# Side-chain changes in a nanobody against arginine–tRNA ligase

The target is arginine–tRNA ligase from Chloroflexota.

Target sequence: MTTPDSLAEIVADVARKHLRDDLPTATVQARPKTDLYGAPAFHLWILYDGNVEKPTARLMTSLHRRMWPDLVEHGIGDELISHSFIDKTEDGPWSNLASGSHRPPDVL

Starting nanobody, numbered sequentially rather than by an antibody scheme: EVQLVESGGGLVQAGGSLRLSCVASGISVRFSFLAWYRQPPGNERDWVATIIGDTTKYADSVKGRFTVSRDNAKNTLYLQMNSLEPEDTATYYCWDQFDNIWGQGTLVTVSS

Predicted structure:
């Protein structure tokens, strides 16, 4: 049975394959999502050690193109893939929203 | 719709322990970028811990005392808090980074 969760794991595996030469120590987490039209989509978080390696702009703008033949083979070549590159060595929570001055939405 | 519901807060003596829960719906905690924050009374919200996939990170003030974990079958994120100090008194929130959704919070009071 092919579920969104099982497809997300495939997307992450395909991403790892195509990151191997550029970011060999990076870890990848994928999650399923729904795009603006209600269609299946995925998001990738790519965590790298900025003391050891850094993604180039070319990698960041080409990753989906590199992955696309493998995604097509798994029947997910039409799905939107978005991604975030996260430097694990950055201070704080790995998110701009968490800079400490922002109140949670549930606290009025 | 994504919802996060924290529980497990309460009054505890300094040196004690508590485990907080964050039950998620509309997302899978296994595949999510989640964090714990806390807001001490009268103060700004402070980052506590982050978990994404199998990777975790902690604020220096809690490192070695607090542990993030999850139970994927219950779709629940946990914060185990040990060796609690009065300075840990705060309302604790879980946060879904991707959807920018916060829970309602759970109050932890650590008395001397």
């Amino acid at each position: 049975m092919t579920t969104p969760d099982s497809l997300a794991e495939i997307v992450a595996d395909v991403a790892r394959k195509h990151l191997r030469d550029d970011l060999p120590t990076a870890t990848v987490q994928a999650r399923p999502k729904t795009d603006l039209y209600g269609a299946p989509a995925f998001h990738l978080w790519i965590l790298y050690d900025g003391n050891v390696e850094k993604p180039t702009a070319r990698l960041m703008t080409s990753l989906h193109r590199r992955m696309w033949p493998d995604l097509v083979e798994h029947g997910i070549g039409d799905e939107l893939i978005s991604h975030s590159f996260i430097d694990k060595t950055e201070d704080g929570p790995w998110s701009n929203l968490a800079s400490g001055s922002h109140r949670p939405p549930d606290v009025l | 719709e994504v919802q996060l519901v924290e529980s497990g807060g309460g009054l505890v003596q300094a040196g004690g322990s508590l485990r907080l829960s964050c039950v998620a719906s509309g997302i899978s905690v296994r595949f999510s970028f989640l964090a714990w924050y806390r807001q001490p009374p009268g103060n700004e919200r402070d980052w506590v811990a982050t978990i994404i996939g199998d990777t975790t990170k902690y604020a220096d003030s809690v490192k070695g005392r607090f542990t993030v974990s999850r139970d994927n079958a219950k779709n629940t994120l946990y914060l185990q808090m040990n060796s609690l100090e009065p300075e840990d008194t705060a309302t604790y929130y879980c946060w879904d980074q991707f959807d920018n959704i916060w829970g309602q919070g759970t109050l932890v009071t650590v008395s001397s």

All structures and binding outcomes here are computed, and none is measured.

## CDR1 and the surface around target Arg31

The first step alters the binder by F31S+F98E, and its predicted grip loosens. In CDR1, Phe31 lies against target Asp5, Glu9, Arg31 and Pro32, whereas serine reaches only Arg31. In CDR3, Glu98 keeps the phenylalanine's target neighbours and forms salt bridges with target Arg31 and Lys33, while binder Asp96 also pairs with that arginine. The charge pairs may not repay the lost nonpolar surface, and the starting design remains the running best.

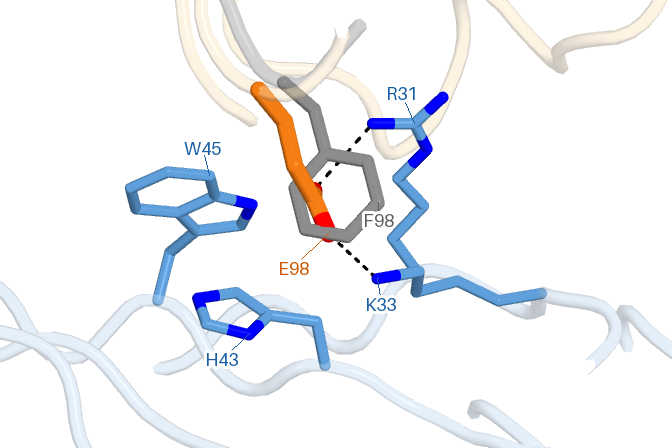
F98E, with the old side chain gray, the new one orange, and target Arg31, Lys33, His43 and Trp45 blue. Throughout, dashed lines are the polar contacts of just the one model drawn; the description keeps to bonds found in a majority of the models.

With S32H in place, the binder is predicted to hold the target more loosely. Ser32 of CDR1 only grazes target Trp45, while histidine leans on target Arg31 and hydrogen-bonds to it. Binder Trp102 loses target Pro104, so fitting the ring may disturb packing elsewhere.

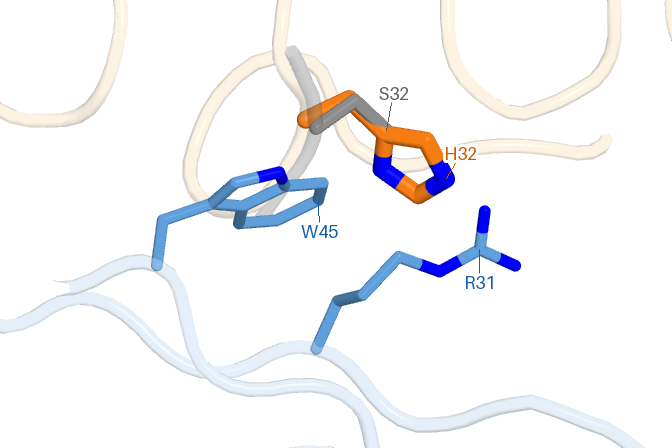
S32H beside target Arg31 and Trp45.

The F31A+S32I change greatly hurts predicted binding. It removes the ring that meets target Asp5, Glu9, Arg31 and Pro32, and puts a branched side chain next door. The variant cannot be placed reliably on the target, and the two effects cannot be separated.

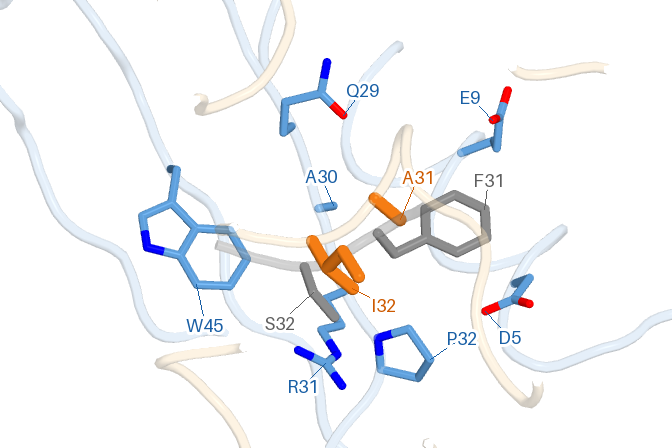
F31A+S32I with target Asp5, Glu9, Arg31, Pro32 and Trp45.

Versus the running best, I27D is expected to bind far worse. Ile27 of CDR1 makes only glancing contact with target Arg31, too little to explain the loss, and the variant's placement is uncertain. The isoleucine may support the loop's shape in a way that aspartate cannot.

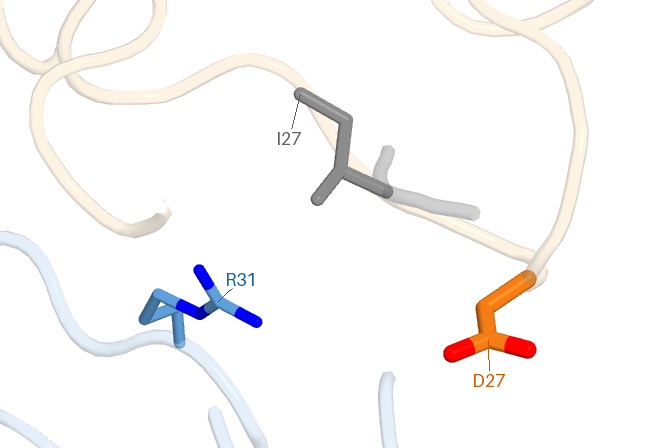
I27D laid onto the earlier design's pose, near target Arg31.

Applied to the running best, F33L disfavors modelled binding. Phe33 of CDR1 spans a hydrophobic patch formed by target Trp45, Ile86 and Trp94, of which leucine retains only Trp45. Although also nonpolar, leucine probably lacks the reach and flat face needed to bridge the tryptophans.

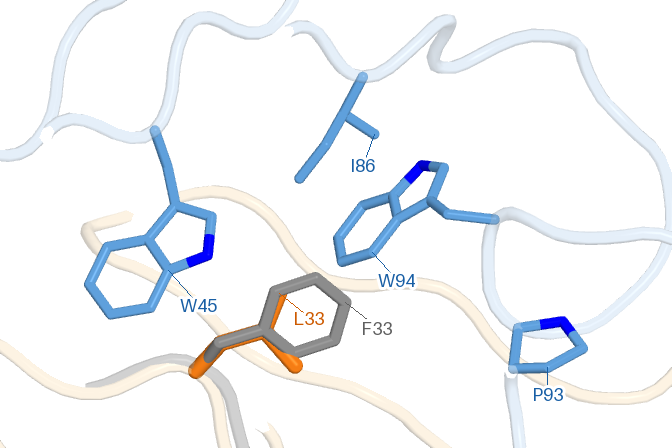
F33L among target Trp45, Ile86 and Trp94.

For binding to the target, F31L+T50A is computed to be favorable. Leu31 keeps target Asp5 and Arg31 but gives up Glu9 and Pro32. In CDR2, Thr50 hydrogen-bonds to the backbone of target Pro93, whereas alanine rests against target Trp94. A methyl group may suit that aromatic neighbour, although either change could account for the gain. Both are carried forward.

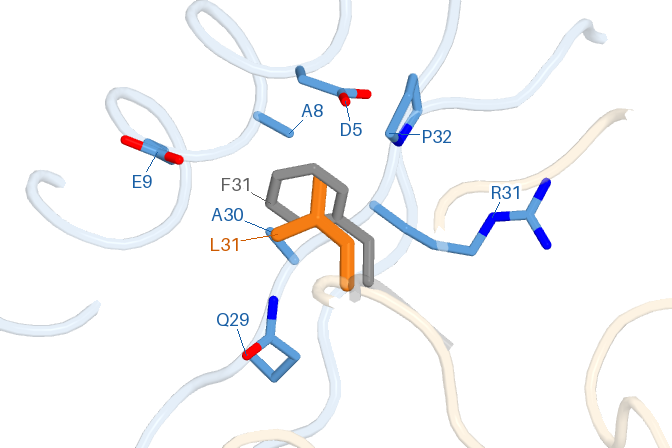
F31L with target Asp5, Glu9, Arg31 and Pro32.

The binder is next altered by I27Y+S28N, which sharply loosens its predicted grip. The original Ile27 and Ser28 merely brush target Arg31 and Asp5, respectively. No dependable arrangement emerges for the variant, so the contacts offer no explanation.

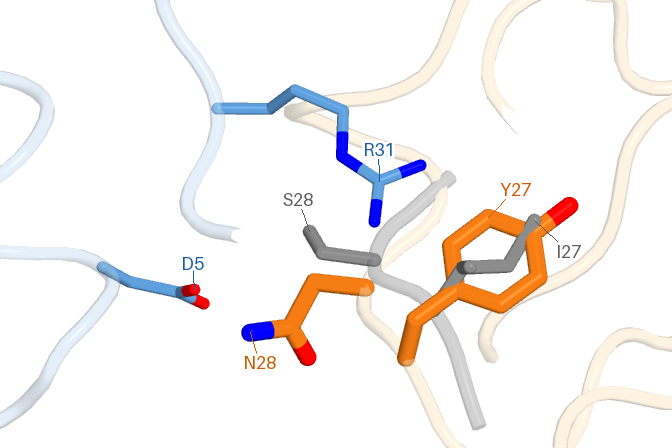
I27Y+S28N laid onto the earlier design's pose, near target Asp5 and Arg31.

Once S28G is introduced, the binder is predicted to bind much more loosely. Serine's marginal contact with target Asp5 gives way to no consistent contact at all. So small a loss hardly explains the result, and glycine may instead make CDR1 too flexible.

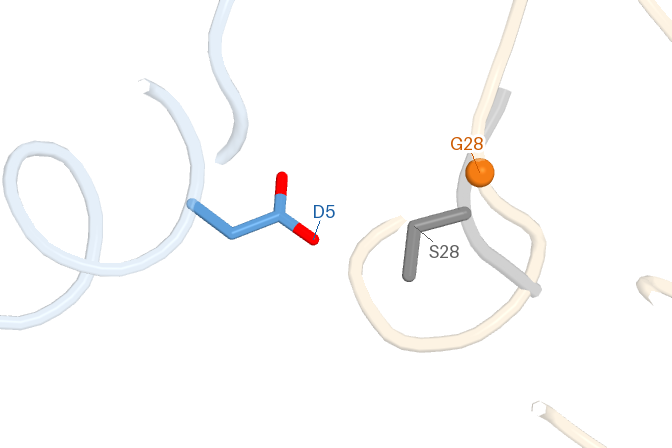
S28G beside target Asp5.

## The target's Glu90–Trp94 loop and Asp5

The F33M+K57L change badly hurts modelled binding. Met33 still meets target Trp45, Ile86 and Trp94. In CDR2, Lys57 hydrogen-bonds to the backbone of target Glu90 and Gly92 and lies along Trp94; leucine cannot form those bonds and touches target Lys88 and Trp94. The binder shifts, its Trp47 leaving target Pro93 and its Ile52 leaving target Trp94. New hydrogen bonds from binder Thr55 and Gln97 apparently fail to compensate.

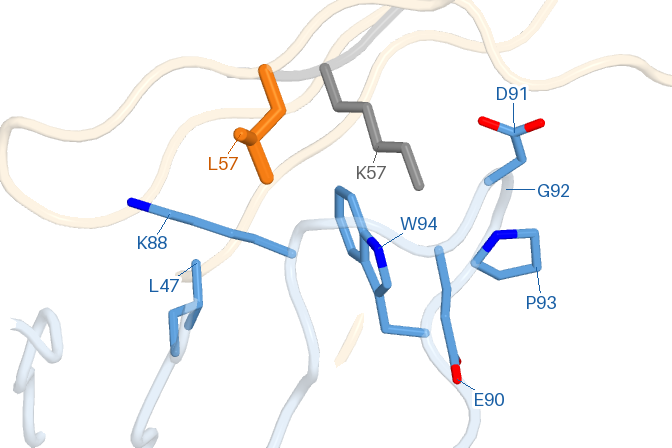
K57L with target Lys88, Glu90, Gly92, Pro93 and Trp94.

Compared with the running best, K57W is predicted to bind far worse. Tryptophan trades the lysine's hydrogen bonds for one to the backbone of target Lys88, and contacts target Leu47, Ile86, Lys88 and Trp94. The binder moves, however, and its Trp47 loses target Gly92 and Pro93 while its Ile52 loses target Trp94. The bulky ring seems to gain contacts at its neighbours' expense.

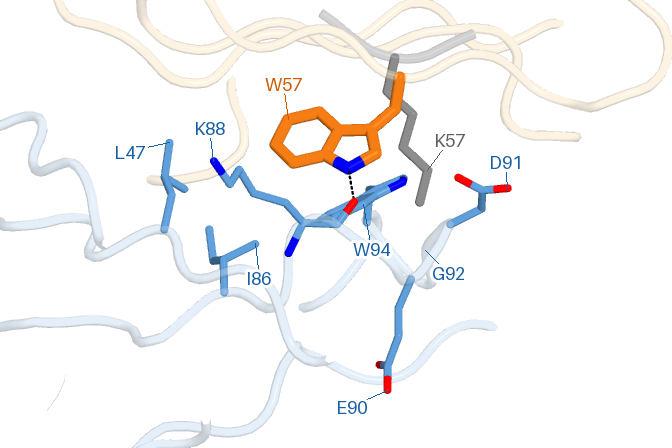
K57W among target Leu47, Ile86, Lys88 and Trp94.

Applied to the running best, S28T favors predicted binding. Where serine scarcely reaches target Asp5, threonine sits against this helix residue and hydrogen-bonds to it. Its added methyl group may hold the hydroxyl in a useful orientation. The change joins F31L+T50A in the running best.

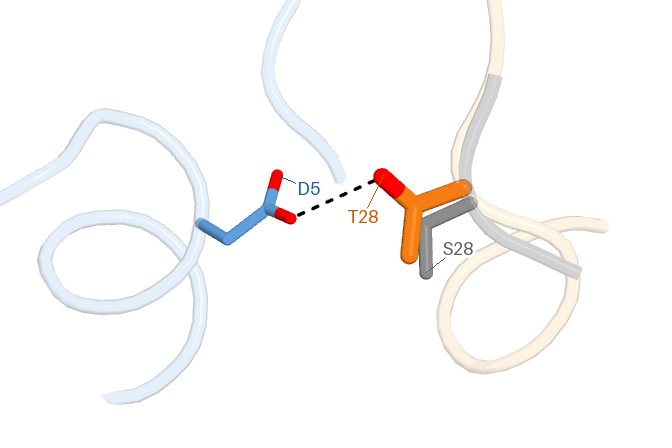
S28T beside target Asp5.

On its own, K57L has essentially no computed effect on binding. The bonds to target Glu90 and Gly92 disappear, and leucine settles against target Lys88. As the binder shifts, its Ile52 loses target Leu47 and Trp94, but its Trp47 gains that tryptophan and its Gln97 hydrogen-bonds to target Trp45. This apparently even exchange casts suspicion on methionine in F33M+K57L, although that variant also lacks Thr28. The binder keeps Lys57.

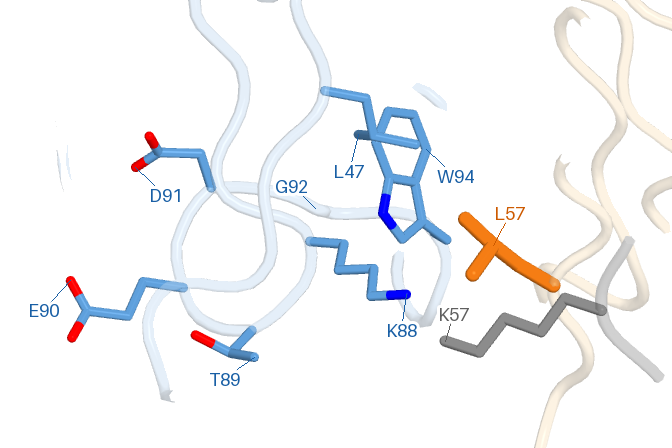
K57L with target Leu47, Lys88, Glu90, Gly92 and Trp94.

## CDR3 and CDR1 around target Arg31 and Trp45

Altering the binder by F98E alone loosens its modelled grip. Phe98 lies against target Arg31, Lys33, His43 and Trp45. Glutamate forms a salt bridge with the lysine and still touches the others, and binder Asp96 pairs with target Arg31. Despite the nearby positive charges, stripping water from a carboxylate here may cost more than the salt bridges return.

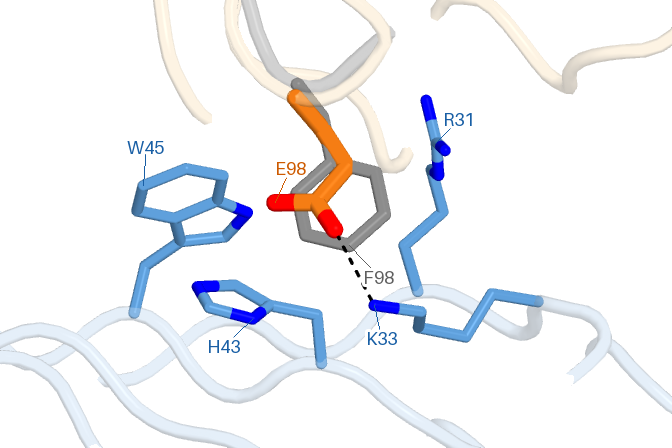
F98E among target Arg31, Lys33, His43 and Trp45.

With L31W in place, the binder is expected to bind much more loosely. Tryptophan keeps the leucine's partners, adds target Gln29 and Pro32, and hydrogen-bonds to target Asp5. Binder Thr28 meanwhile loses both its bond and its packing with that aspartate, which suggests that the large ring crowds out a useful interaction.

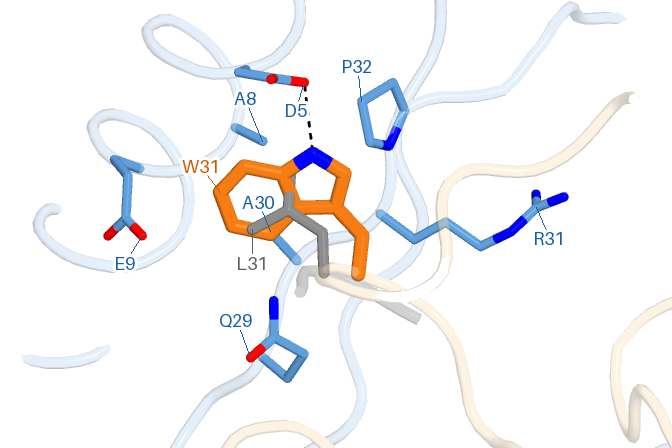
L31W with target Asp5, Gln29, Arg31 and Pro32.

The Q97M change hurts predicted binding. Gln97 of CDR3 only skims target Trp45, whereas methionine presses against target Trp45 and Leu97. Elsewhere, binder Trp102 gains target Pro105, but binder Thr55 loses target Leu47 and binder Glu44 approaches the likewise negative target Asp106. These indirect costs may outweigh the added hydrophobic contact.

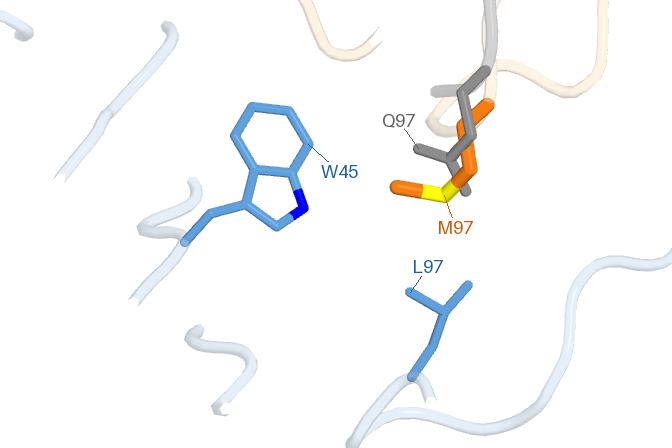
Q97M beside target Trp45 and Leu97.

Versus the running best, I27P is modelled to bind far worse. Isoleucine's faint contact with target Arg31 again explains little, and the variant has no trustworthy placement. Proline restricts the backbone, so the result fits a role for binder Ile27 in shaping CDR1.

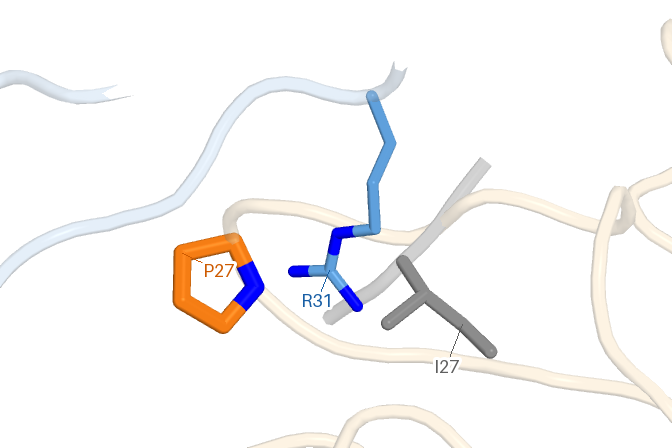
I27P laid onto the earlier design's pose, near target Arg31.

Applied to the running best, F98L favors computed binding. Leucine retains target Arg31, Lys33, His43 and Trp45. Binder Ile27 now rests on target Arg31, binder Asp96 forms a salt bridge with it, and binder Gln97 hydrogen-bonds to target Trp45, although binder Thr28 keeps only its hydrogen bond to target Asp5. A smaller nonpolar side chain may let its neighbours close in without burying a charge. The change is carried forward.

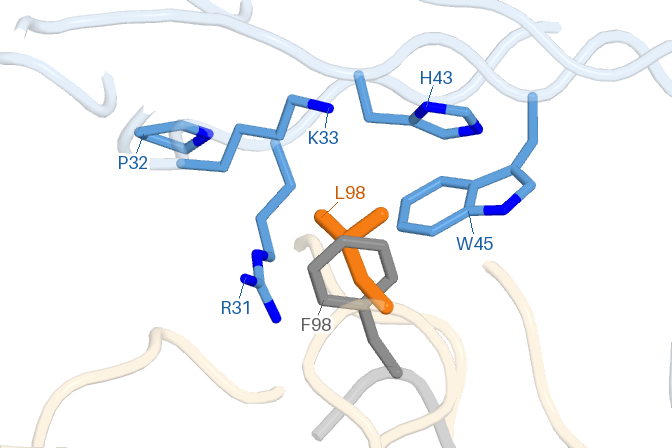
F98L among target Arg31, Lys33, His43 and Trp45.

## Contacts near target Glu9 and Trp94

R30K+T56L has no clear predicted effect on binding. In CDR1, Arg30 forms a salt bridge with target Glu9, whereas lysine only brushes target Gln29. Position 56 of CDR2 hardly reaches target Trp94 with either side chain, and binder Trp102 loses target Pro104 and Pro105. The contacts do not show why these losses are tolerated, and neither change is kept.

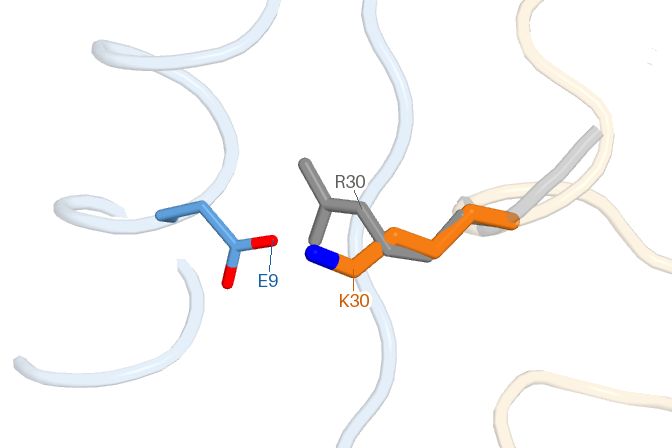
R30K beside target Glu9.

The binder is altered by K57Y, and its predicted grip loosens. Tyrosine stays against target Trp94 but lacks the bonds to target Glu90 and Gly92, and binder Thr55 loses contact with that tryptophan. Since leucine sheds the same bonds without a clear penalty, the difference may be that tyrosine brings no compensating contacts. Binder Lys57 stays.

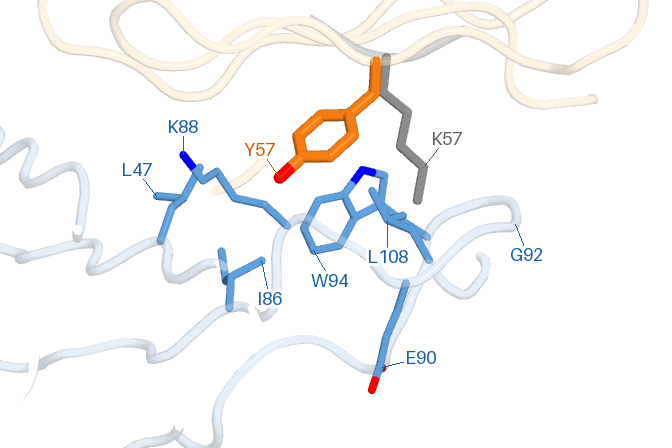
K57Y with target Glu90, Gly92 and Trp94.

## The interface as a whole

The best design overall carries S28T+F31L+T50A+F98L. It is predicted to bind far better than the starting design, and its interface is modelled with confidence.

Final sequence: EVQLVESGGGLVQAGGSLRLSCVASGITVRLSFLAWYRQPPGNERDWVAAIIGDTTKYADSVKGRFTVSRDNAKNTLYLQMNSLEPEDTATYYCWDQLDNIWGQGTLVTVSS

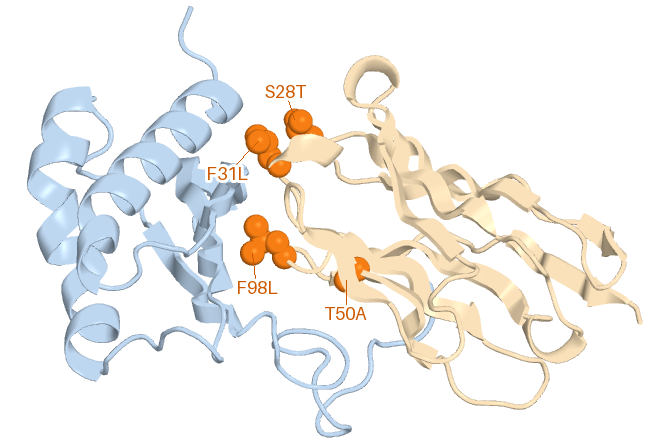
The final complex, with the target pale blue, the binder pale orange and the side chains that differ from the start as orange spheres.

Around target Asp5 and Arg31, the predictions favor a CDR1 with isoleucine at 27, a hydrogen-bonding threonine at 28 and a medium-sized nonpolar residue at 31. Across target Trp45 and Trp94, they favor phenylalanine at binder position 33, supported by Ala50, Ile52 and Thr55, although the evidence for Leu31 and Ala50 comes only as a pair. Binder Trp47 and Lys57 hold the target's Glu90–Trp94 loop, with leucine tolerated at 57. In CDR3, leucine is preferred at 98, while the neighbouring Asp96 and Asp99 pair with target Arg31 and binder Gln97 bonds to target Trp45.

The predictions argue against replacing the binder's Ile27 or Phe33, and against glycine at 28, tryptophan at 31, histidine at 32, large aromatic rings at 57, methionine at 97 and glutamate at 98. Extra contacts at one position are a poor guide on this target, because they often come with losses elsewhere in the interface.